The nanobody in this example covers one face of the copper chaperone PCu(A)C from Pseudoalteromonas. That surface is mostly β-strand, with adjoining loops and a bit of helix, and it mixes nonpolar side chains with several glutamates. All structures and outcomes here come from computation, not measurement, so real binding could differ.

Target sequence: MYKRIMSALWMLLAVQSQAAEEALTIDSVVPSHMELAFPNDAKVYPDSSDFTVLNTVLMSNDSGERFATVTLKNQSSGRRTLTQKHLLALTANGQRIMPMELSEHFNGGETLSLTLSFGESKFPLLQVYTRN

Starting nanobody: QVQLQESGGGLVQPGGSLRLSCSASGSTLNIYRMGWYRQALGKQRELVANITYSGTAKYIDSVKGRFTISRDNAKNMVYLQMNSLKPEDTAVYFCNAKMYDGRGIFEFYDYWGQGTQVTVSS

Predicted complex (target, then binder):
Amino acid sequence: MYKRIMSALWMLLAVQSQAAEEALTIDSVVPSHMELAFPNDAKVYPDSSDFTVLNTVLMSNDSGERFATVTLKNQSSGRRTLTQKHLLALTANGQRIMPMELSEHFNGGETLSLTLSFGESKFPLLQVYTRN
Amino acid sequence: QVQLQESGGGLVQPGGSLRLSCSASGSTLNIYRMGWYRQALGKQRELVANITYSGTAKYIDSVKGRFTISRDNAKNMVYLQMNSLKPEDTAVYFCNAKMYDGRGIFEFYDYWGQGTQVTVSS
């Protein structure tokens, strides 16, 4: 009787563990005005563009896969294409990484929200940024 | 629309080796994880190994040290090198690709191959 209940509990825990591993949770957000000074922190910039990050929600799962929902605006009056080269994320250990490959069209002045993958990292993302 | 095609299955003696290959075609951007699952007769499909876009691999305990997963992102290929095969490894092996769509409403997708039979018998 007791062993059968324990076996069913283990199956339920295994299923719950798999689902929790895949689920995204919100990470902390570093304020945009906070100055970060890592050792070996060379200023590394993405390709110049007319895109501005308006806000960012950083997310991850238990496997250490890093995602961000970013709201971006095309500041120009013309159509622009956002690619992975226009974005960098700063990790908590001072690395700068691009998101996985993407191609998104923005009309002039358009604001869109996108969810981006940054792959696996031991360290959470702190911010996502563009370059004018 | 991702299409997965497995190859490399077959019949092999215990202690033998096989190399499974899986190619991904179609809209392959945003595949963030690929893997191999297996399903033995009368059992549920189980993870064998997976590998992230950055190359981090994970294995179930029963295959650690015998199986190696690898990935070629440029070719959209994933491989499973299976060494020291045991009768317990007999199953249909399925390739899996996990993809996200970050445009509009954010979604996760799983894509599966049709499977390739691996039979380990004396």

Numbering runs sequentially along each chain, with no antibody scheme. Mutations are always in the binder, and each variant is compared with the parent, meaning the best design up to that point.

The first variant is Y32D, in CDR1, where the tyrosine rests against target E65 and M100. It is predicted to be harmful, and no reliable complex emerges. Aspartate probably costs twice, removing a ring from the methionine and putting a negative charge beside a glutamate.

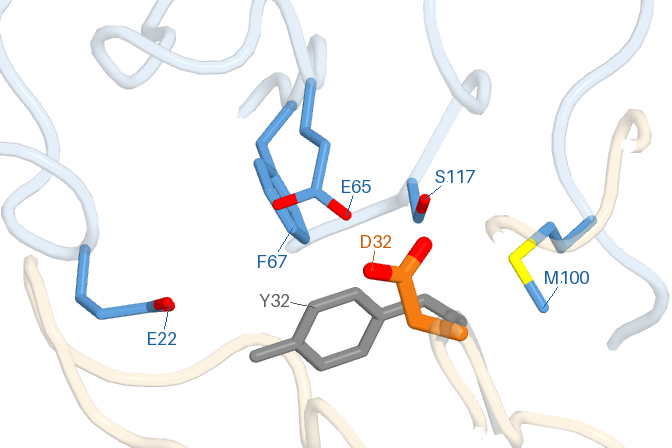
Y32D laid onto the parent's pose near target E65, F67 and M100, with the old side chain gray, the new one orange and target residues blue. Only one of the repeated predictions is pictured each time, with dashes for its possible hydrogen bonds; a bond that most other predictions lack is treated as absent in the text.

R33L/Y53I changes a CDR1 arginine that forms salt bridges with target E22 and E65, and a CDR2 tyrosine that touches target M100. The pair comes out behind in the prediction, with an uncertain binding position. Leucine cannot pair with the acids and isoleucine offers less surface than a ring, so either could be responsible.

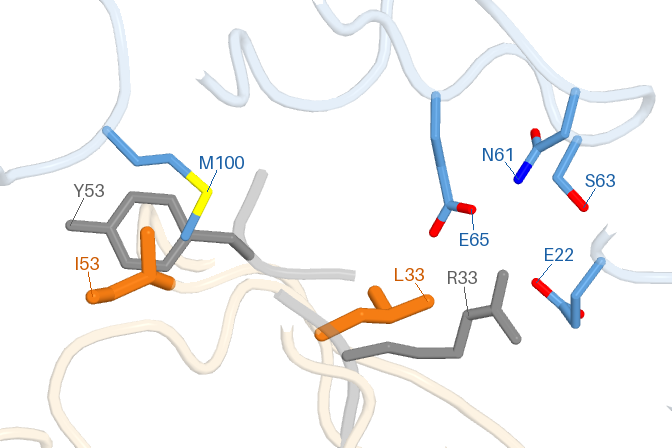
R33L/Y53I with target E22, E65 and M100.

Y53W changes only that CDR2 tyrosine, whose partner is target M100. Predicted binding is much stronger, and this becomes the parent. The tryptophan spreads over target P99, M100, S117, F118 and G119 and hydrogen bonds to S117. Binder Y100 also gains contact with target M100 and T115, including a hydrogen bond to the T115 backbone, although binder F106 loses target F67. The indole seems to suit this patch because it is broad enough to span loop and strand and also carries a hydrogen bond donor.

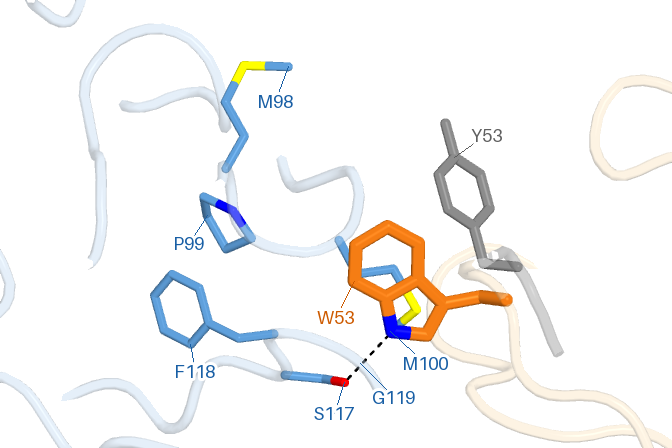
Y53W with target P99, M100, S117, F118 and G119.

F108Y/D110Y is in CDR3, where F108 lies against target L24 and F67 and D110 has no consistent partner. The pair is predicted to be harmless but no improvement, so the parent stays. The new tyrosines only graze target F67 and E21, respectively. Elsewhere, binder Y32 gains a hydrogen bond to target E65, binder R33 swaps target E22 for E21, and binder K58 loses its polar contacts. These gains and losses may simply cancel.

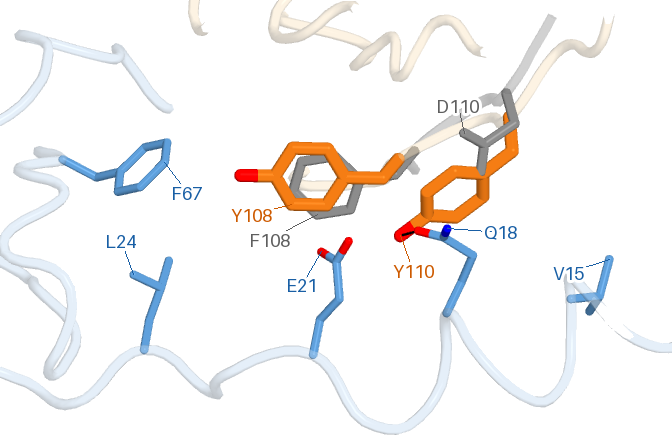
F108Y/D110Y with target E21, L24 and F67.

I31W/S54H replaces two residues at the rim: I31 in CDR1 brushes target M100, and S54 in CDR2 brushes target G119 and E120. The calculation strongly disfavors it and cannot place the binder with confidence. Both replacements are bulkier, so crowding is plausible, but their effects cannot be separated.

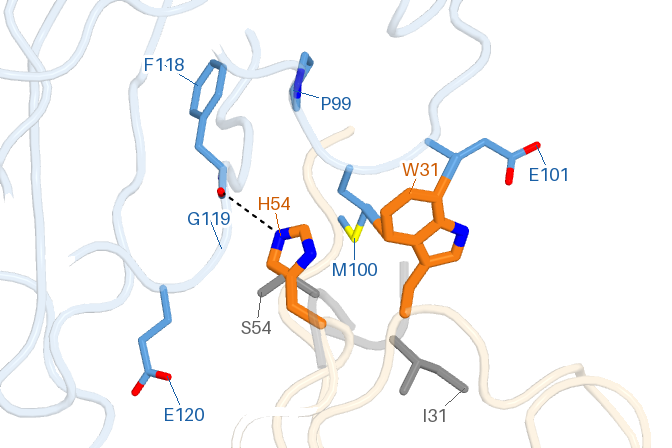
I31W/S54H with target M100, G119 and E120.

R103K alters a CDR3 arginine that lies along target E104 and forms a salt bridge with it. Predicted affinity is much lower, with no dependable docking. Since lysine keeps the charge, the longer reach or flat guanidinium of arginine may matter in this parent.

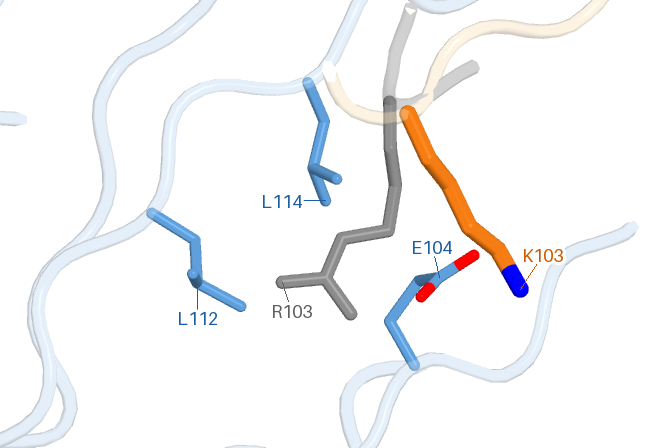
R103K with target E104, L112 and L114.

W53I/T56N changes the tryptophan on the target patch around M100 and S117, plus a CDR2 threonine touching target E120. It comes out far behind in the prediction. The binder shifts, I53 reaches only target M100, and N56 hardly meets target E120. Binder Y32, K58 and Y100 lose contacts too, suggesting that the disturbance spreads to all three loops.

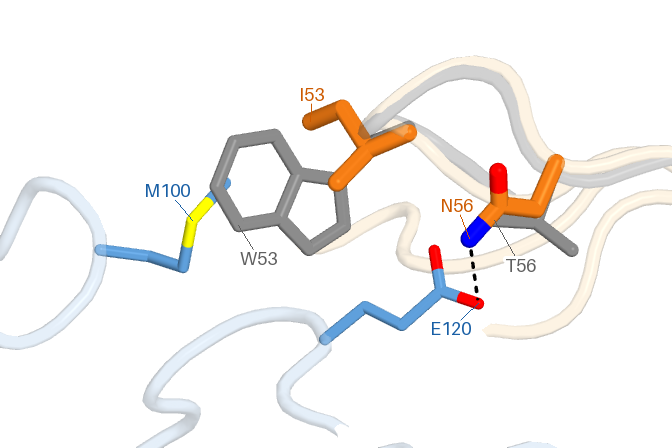
W53I/T56N with target M100 and E120, the old binder laid onto the new pose.

W53I alone tests the same tryptophan, with its broad footprint and hydrogen bond to target S117. This is also predicted to be very harmful. The binder again moves, leaving isoleucine at the fringe of target M100, and new hydrogen bonds from binder T52 and S54 to target E120 do not compensate. Losing the indole is thus enough for a large predicted drop, and hydrophobicity alone appears not to satisfy this site.

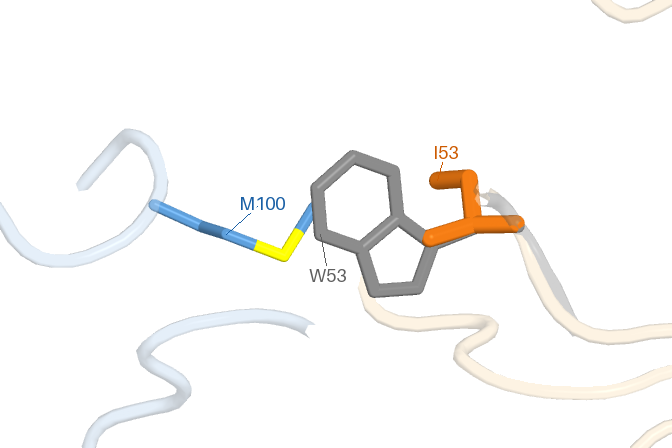
W53I with target M100, the old binder laid onto the new pose.

T52N changes the neighboring CDR2 threonine, which only skims target E65 and E120. The calculation favors it, and it joins W53 in the parent. Asparagine hydrogen bonds to target E65 and the E120 backbone while settling against G119 and E120. Its extra reach probably lets it meet polar partners that threonine falls short of, without adding negative charge.

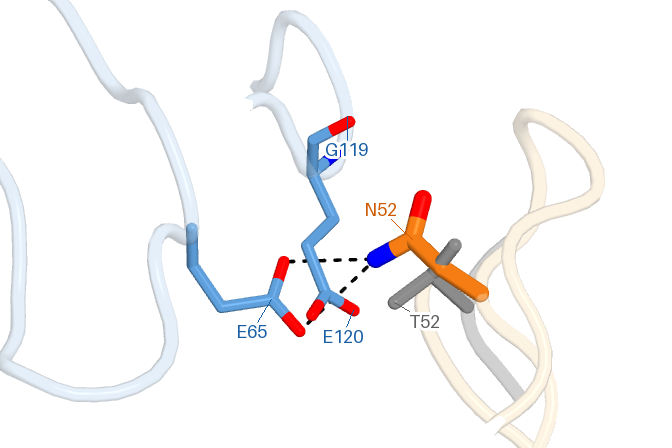
T52N with target E65, G119 and E120.

I31M swaps the CDR1 isoleucine that lightly contacts target M100. Predicted binding is much weaker, and the placement becomes unreliable. So slight a contact does not explain the result, though the branched side chain might help shape the loop.

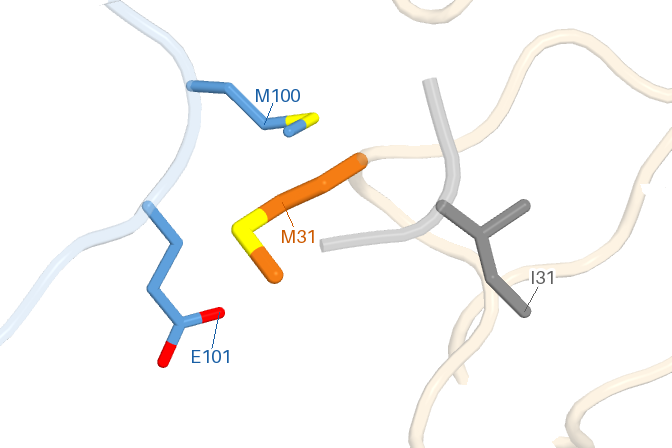
I31M laid onto the parent's pose near target M100 and E101.

G102R/R103Y alters adjacent CDR3 residues: the glycine makes a backbone-to-backbone hydrogen bond with target T115, and the arginine pairs with target E104. Predicted affinity is essentially unchanged, and neither mutation is kept. R102 preserves the backbone bond, lies against target L102 and L114, and hydrogen bonds to the target E101 backbone. Y103 contacts target L114 and hydrogen bonds to E104. The added contact may offset the lost salt bridge.

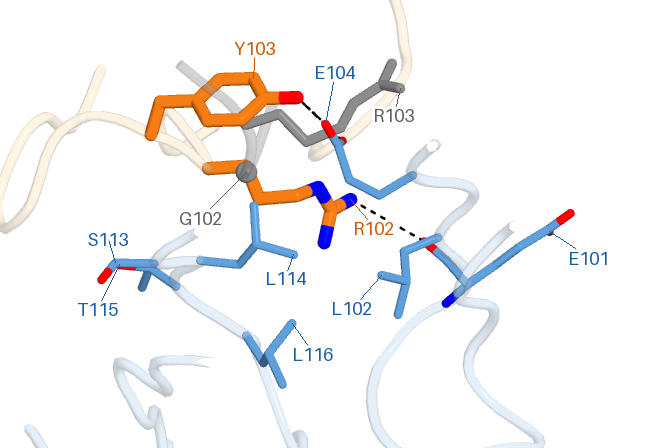
G102R/R103Y with target E101, L102, E104, L114 and T115.

N30E/G102R combines a change to a CDR1 asparagine just within reach of target M100 with a change to the glycine bonded to target T115. The pair is strongly disfavored by the calculation, which finds no convincing complex. Because the previous variant accommodates R102, suspicion falls on adding glutamate near an acidic surface, but N30E is not tested alone.

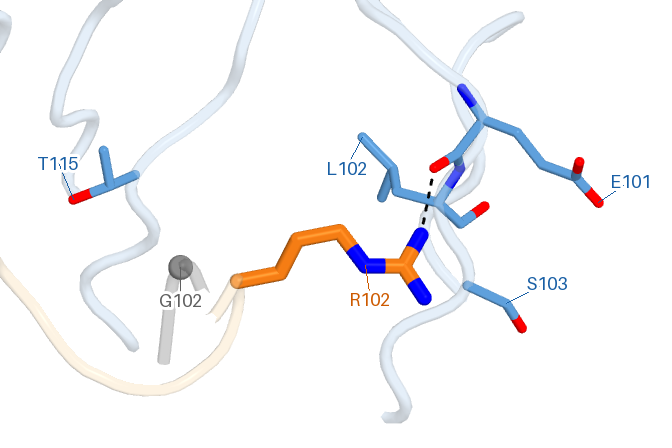
The G102R mutation with target E101, L102 and T115.

W53Y restores the original tyrosine where tryptophan covers target P99, M100, F118 and G119 and hydrogen bonds to S117. It falls far behind in the prediction, without a trustworthy pose. Even with N52 present, a smaller aromatic ring seems unable to stand in for the indole.

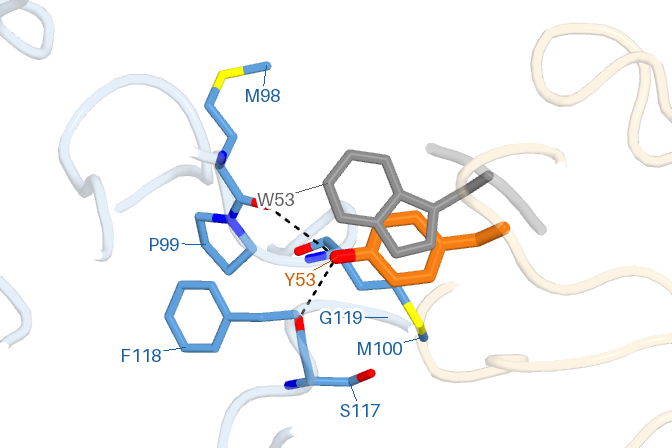
W53Y with target P99, M100, S117, F118 and G119.

N52Y replaces the asparagine that hydrogen bonds to target E65 and the E120 backbone. It comes out level in the prediction, so N52 stays. Tyrosine keeps a hydrogen bond to target E65 and touches G119 and E120, though it drops the backbone bond. The position apparently accepts quite different sizes if the side chain can donate to that glutamate.

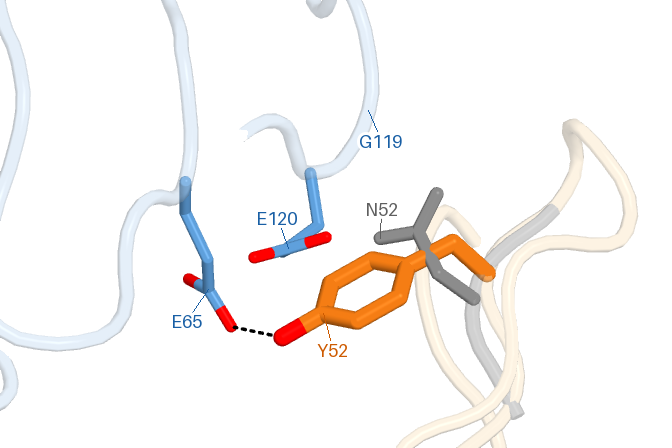
N52Y with target E65, G119 and E120.

R103P changes the arginine paired with target E104. Predicted affinity is far lower, and no clear binding mode remains. Proline removes the salt bridge and restricts the backbone right next to the residue bonded to target T115, and either could hurt.

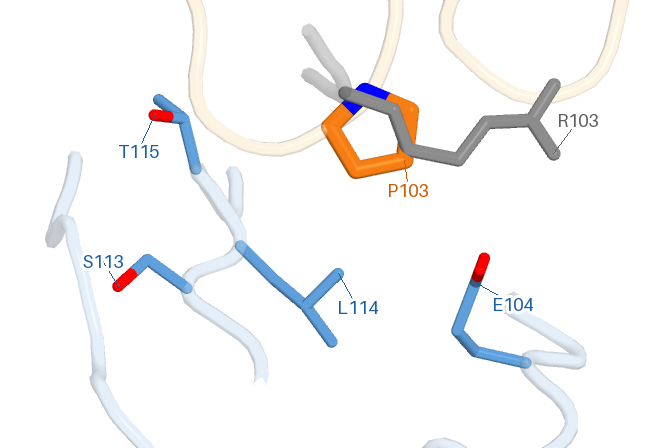
R103P with target E104, L114 and T115.

R33H/K58H changes two basic residues. R33 bridges target E22 and E65, while K58 in CDR2 pairs with target E120 and hydrogen bonds to the target S63 backbone. The variant is predicted to be very harmful and does not dock with any certainty. Histidine is shorter and mostly neutral at physiological pH, so it probably sustains neither set of salt bridges.

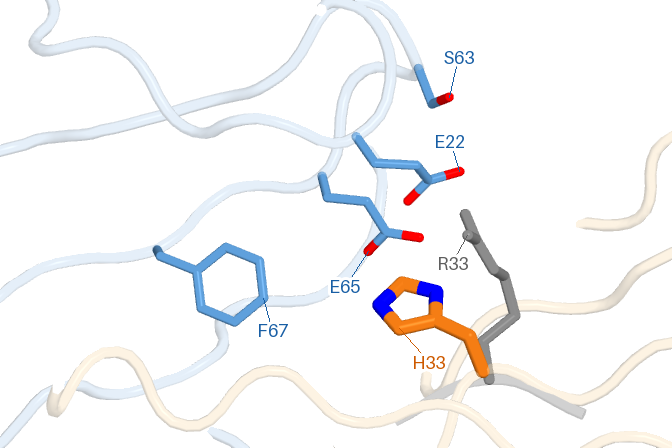
The R33H mutation laid onto the parent's pose near target E22, E65 and F67.

R33K/G102R changes the arginine between target E22 and E65 and the glycine bonded to target T115. Predicted binding is stronger, and both mutations pass into the parent. K33 retains both salt bridges and nestles against target E65. R102 keeps the backbone bond, runs along target L102 and L114, and forms a salt bridge with target E104. Binder R103 lies less closely against that glutamate but remains paired with it. The new arginine contacts are a tempting explanation, but neither mutation is tested alone.

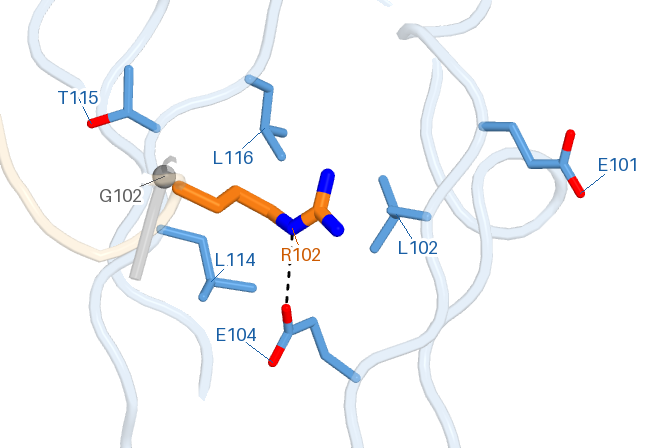
The G102R mutation with target L102, E104, L114 and T115.

N30F/R103F puts phenylalanine in place of the asparagine at the edge of target M100 and the arginine paired with target E104. It comes out behind in the prediction and is dropped. F30 finds no lasting partner, while F103 rests on target E104 and L114 without a salt bridge. Binder Y32 and N52 also lose contacts, so the cost could come from either loop.

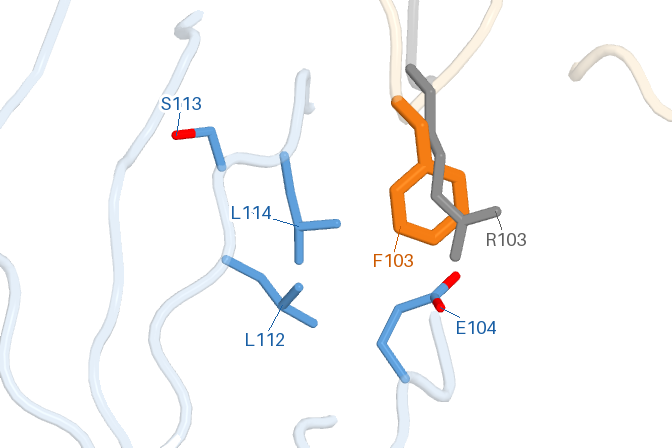
The R103F mutation with target E104 and L114.

The best design overall carries R33K/T52N/Y53W/G102R. Its predicted binding is much stronger than that of the starting nanobody, and its interface is modelled with confidence.

Final nanobody: QVQLQESGGGLVQPGGSLRLSCSASGSTLNIYKMGWYRQALGKQRELVANINWSGTAKYIDSVKGRFTISRDNAKNMVYLQMNSLKPEDTAVYFCNAKMYDRRGIFEFYDYWGQGTQVTVSS

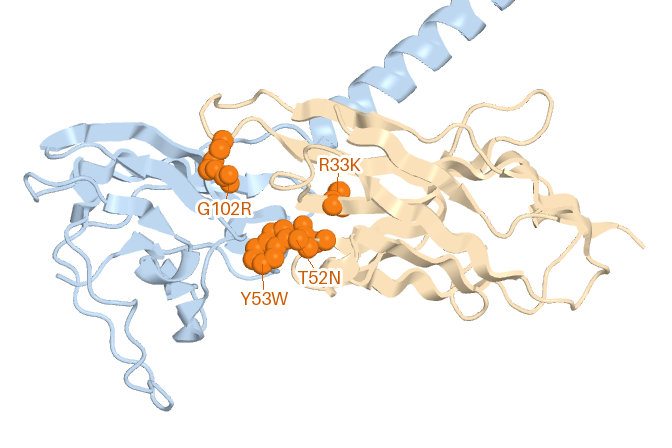
The final complex, with the target pale blue, the binder pale orange and side chains that differ from the start as orange spheres.

For this target, the predictions most clearly favor tryptophan at binder position 53, spanning target P99, M100 and S117 through G119. Beside it they favor asparagine or tyrosine at 52, near target E65 and E120. They also favor long, positive side chains facing the glutamates: binder K33 at target E22 and E65, binder K58 at target E120, and binder R102 and R103 at target E104.

Aromatics cover the nonpolar surface in the best model. Binder Y32 and Y100 both meet target F67 and M100, while binder F106 and F108, neither tested alone, share target L24. Hydrogen bonds from binder Y100 and R102 tie CDR3 to the target backbone at T115 and S117.

The predictions argue against aspartate at binder position 32, isoleucine or tyrosine at 53, methionine at 31, and lysine or proline at 103. With less certainty, since these changes come in pairs, they also disfavor removing the charge at 33 or 58 and adding bulk or negative charge at 30, 31 or 54 on the rim.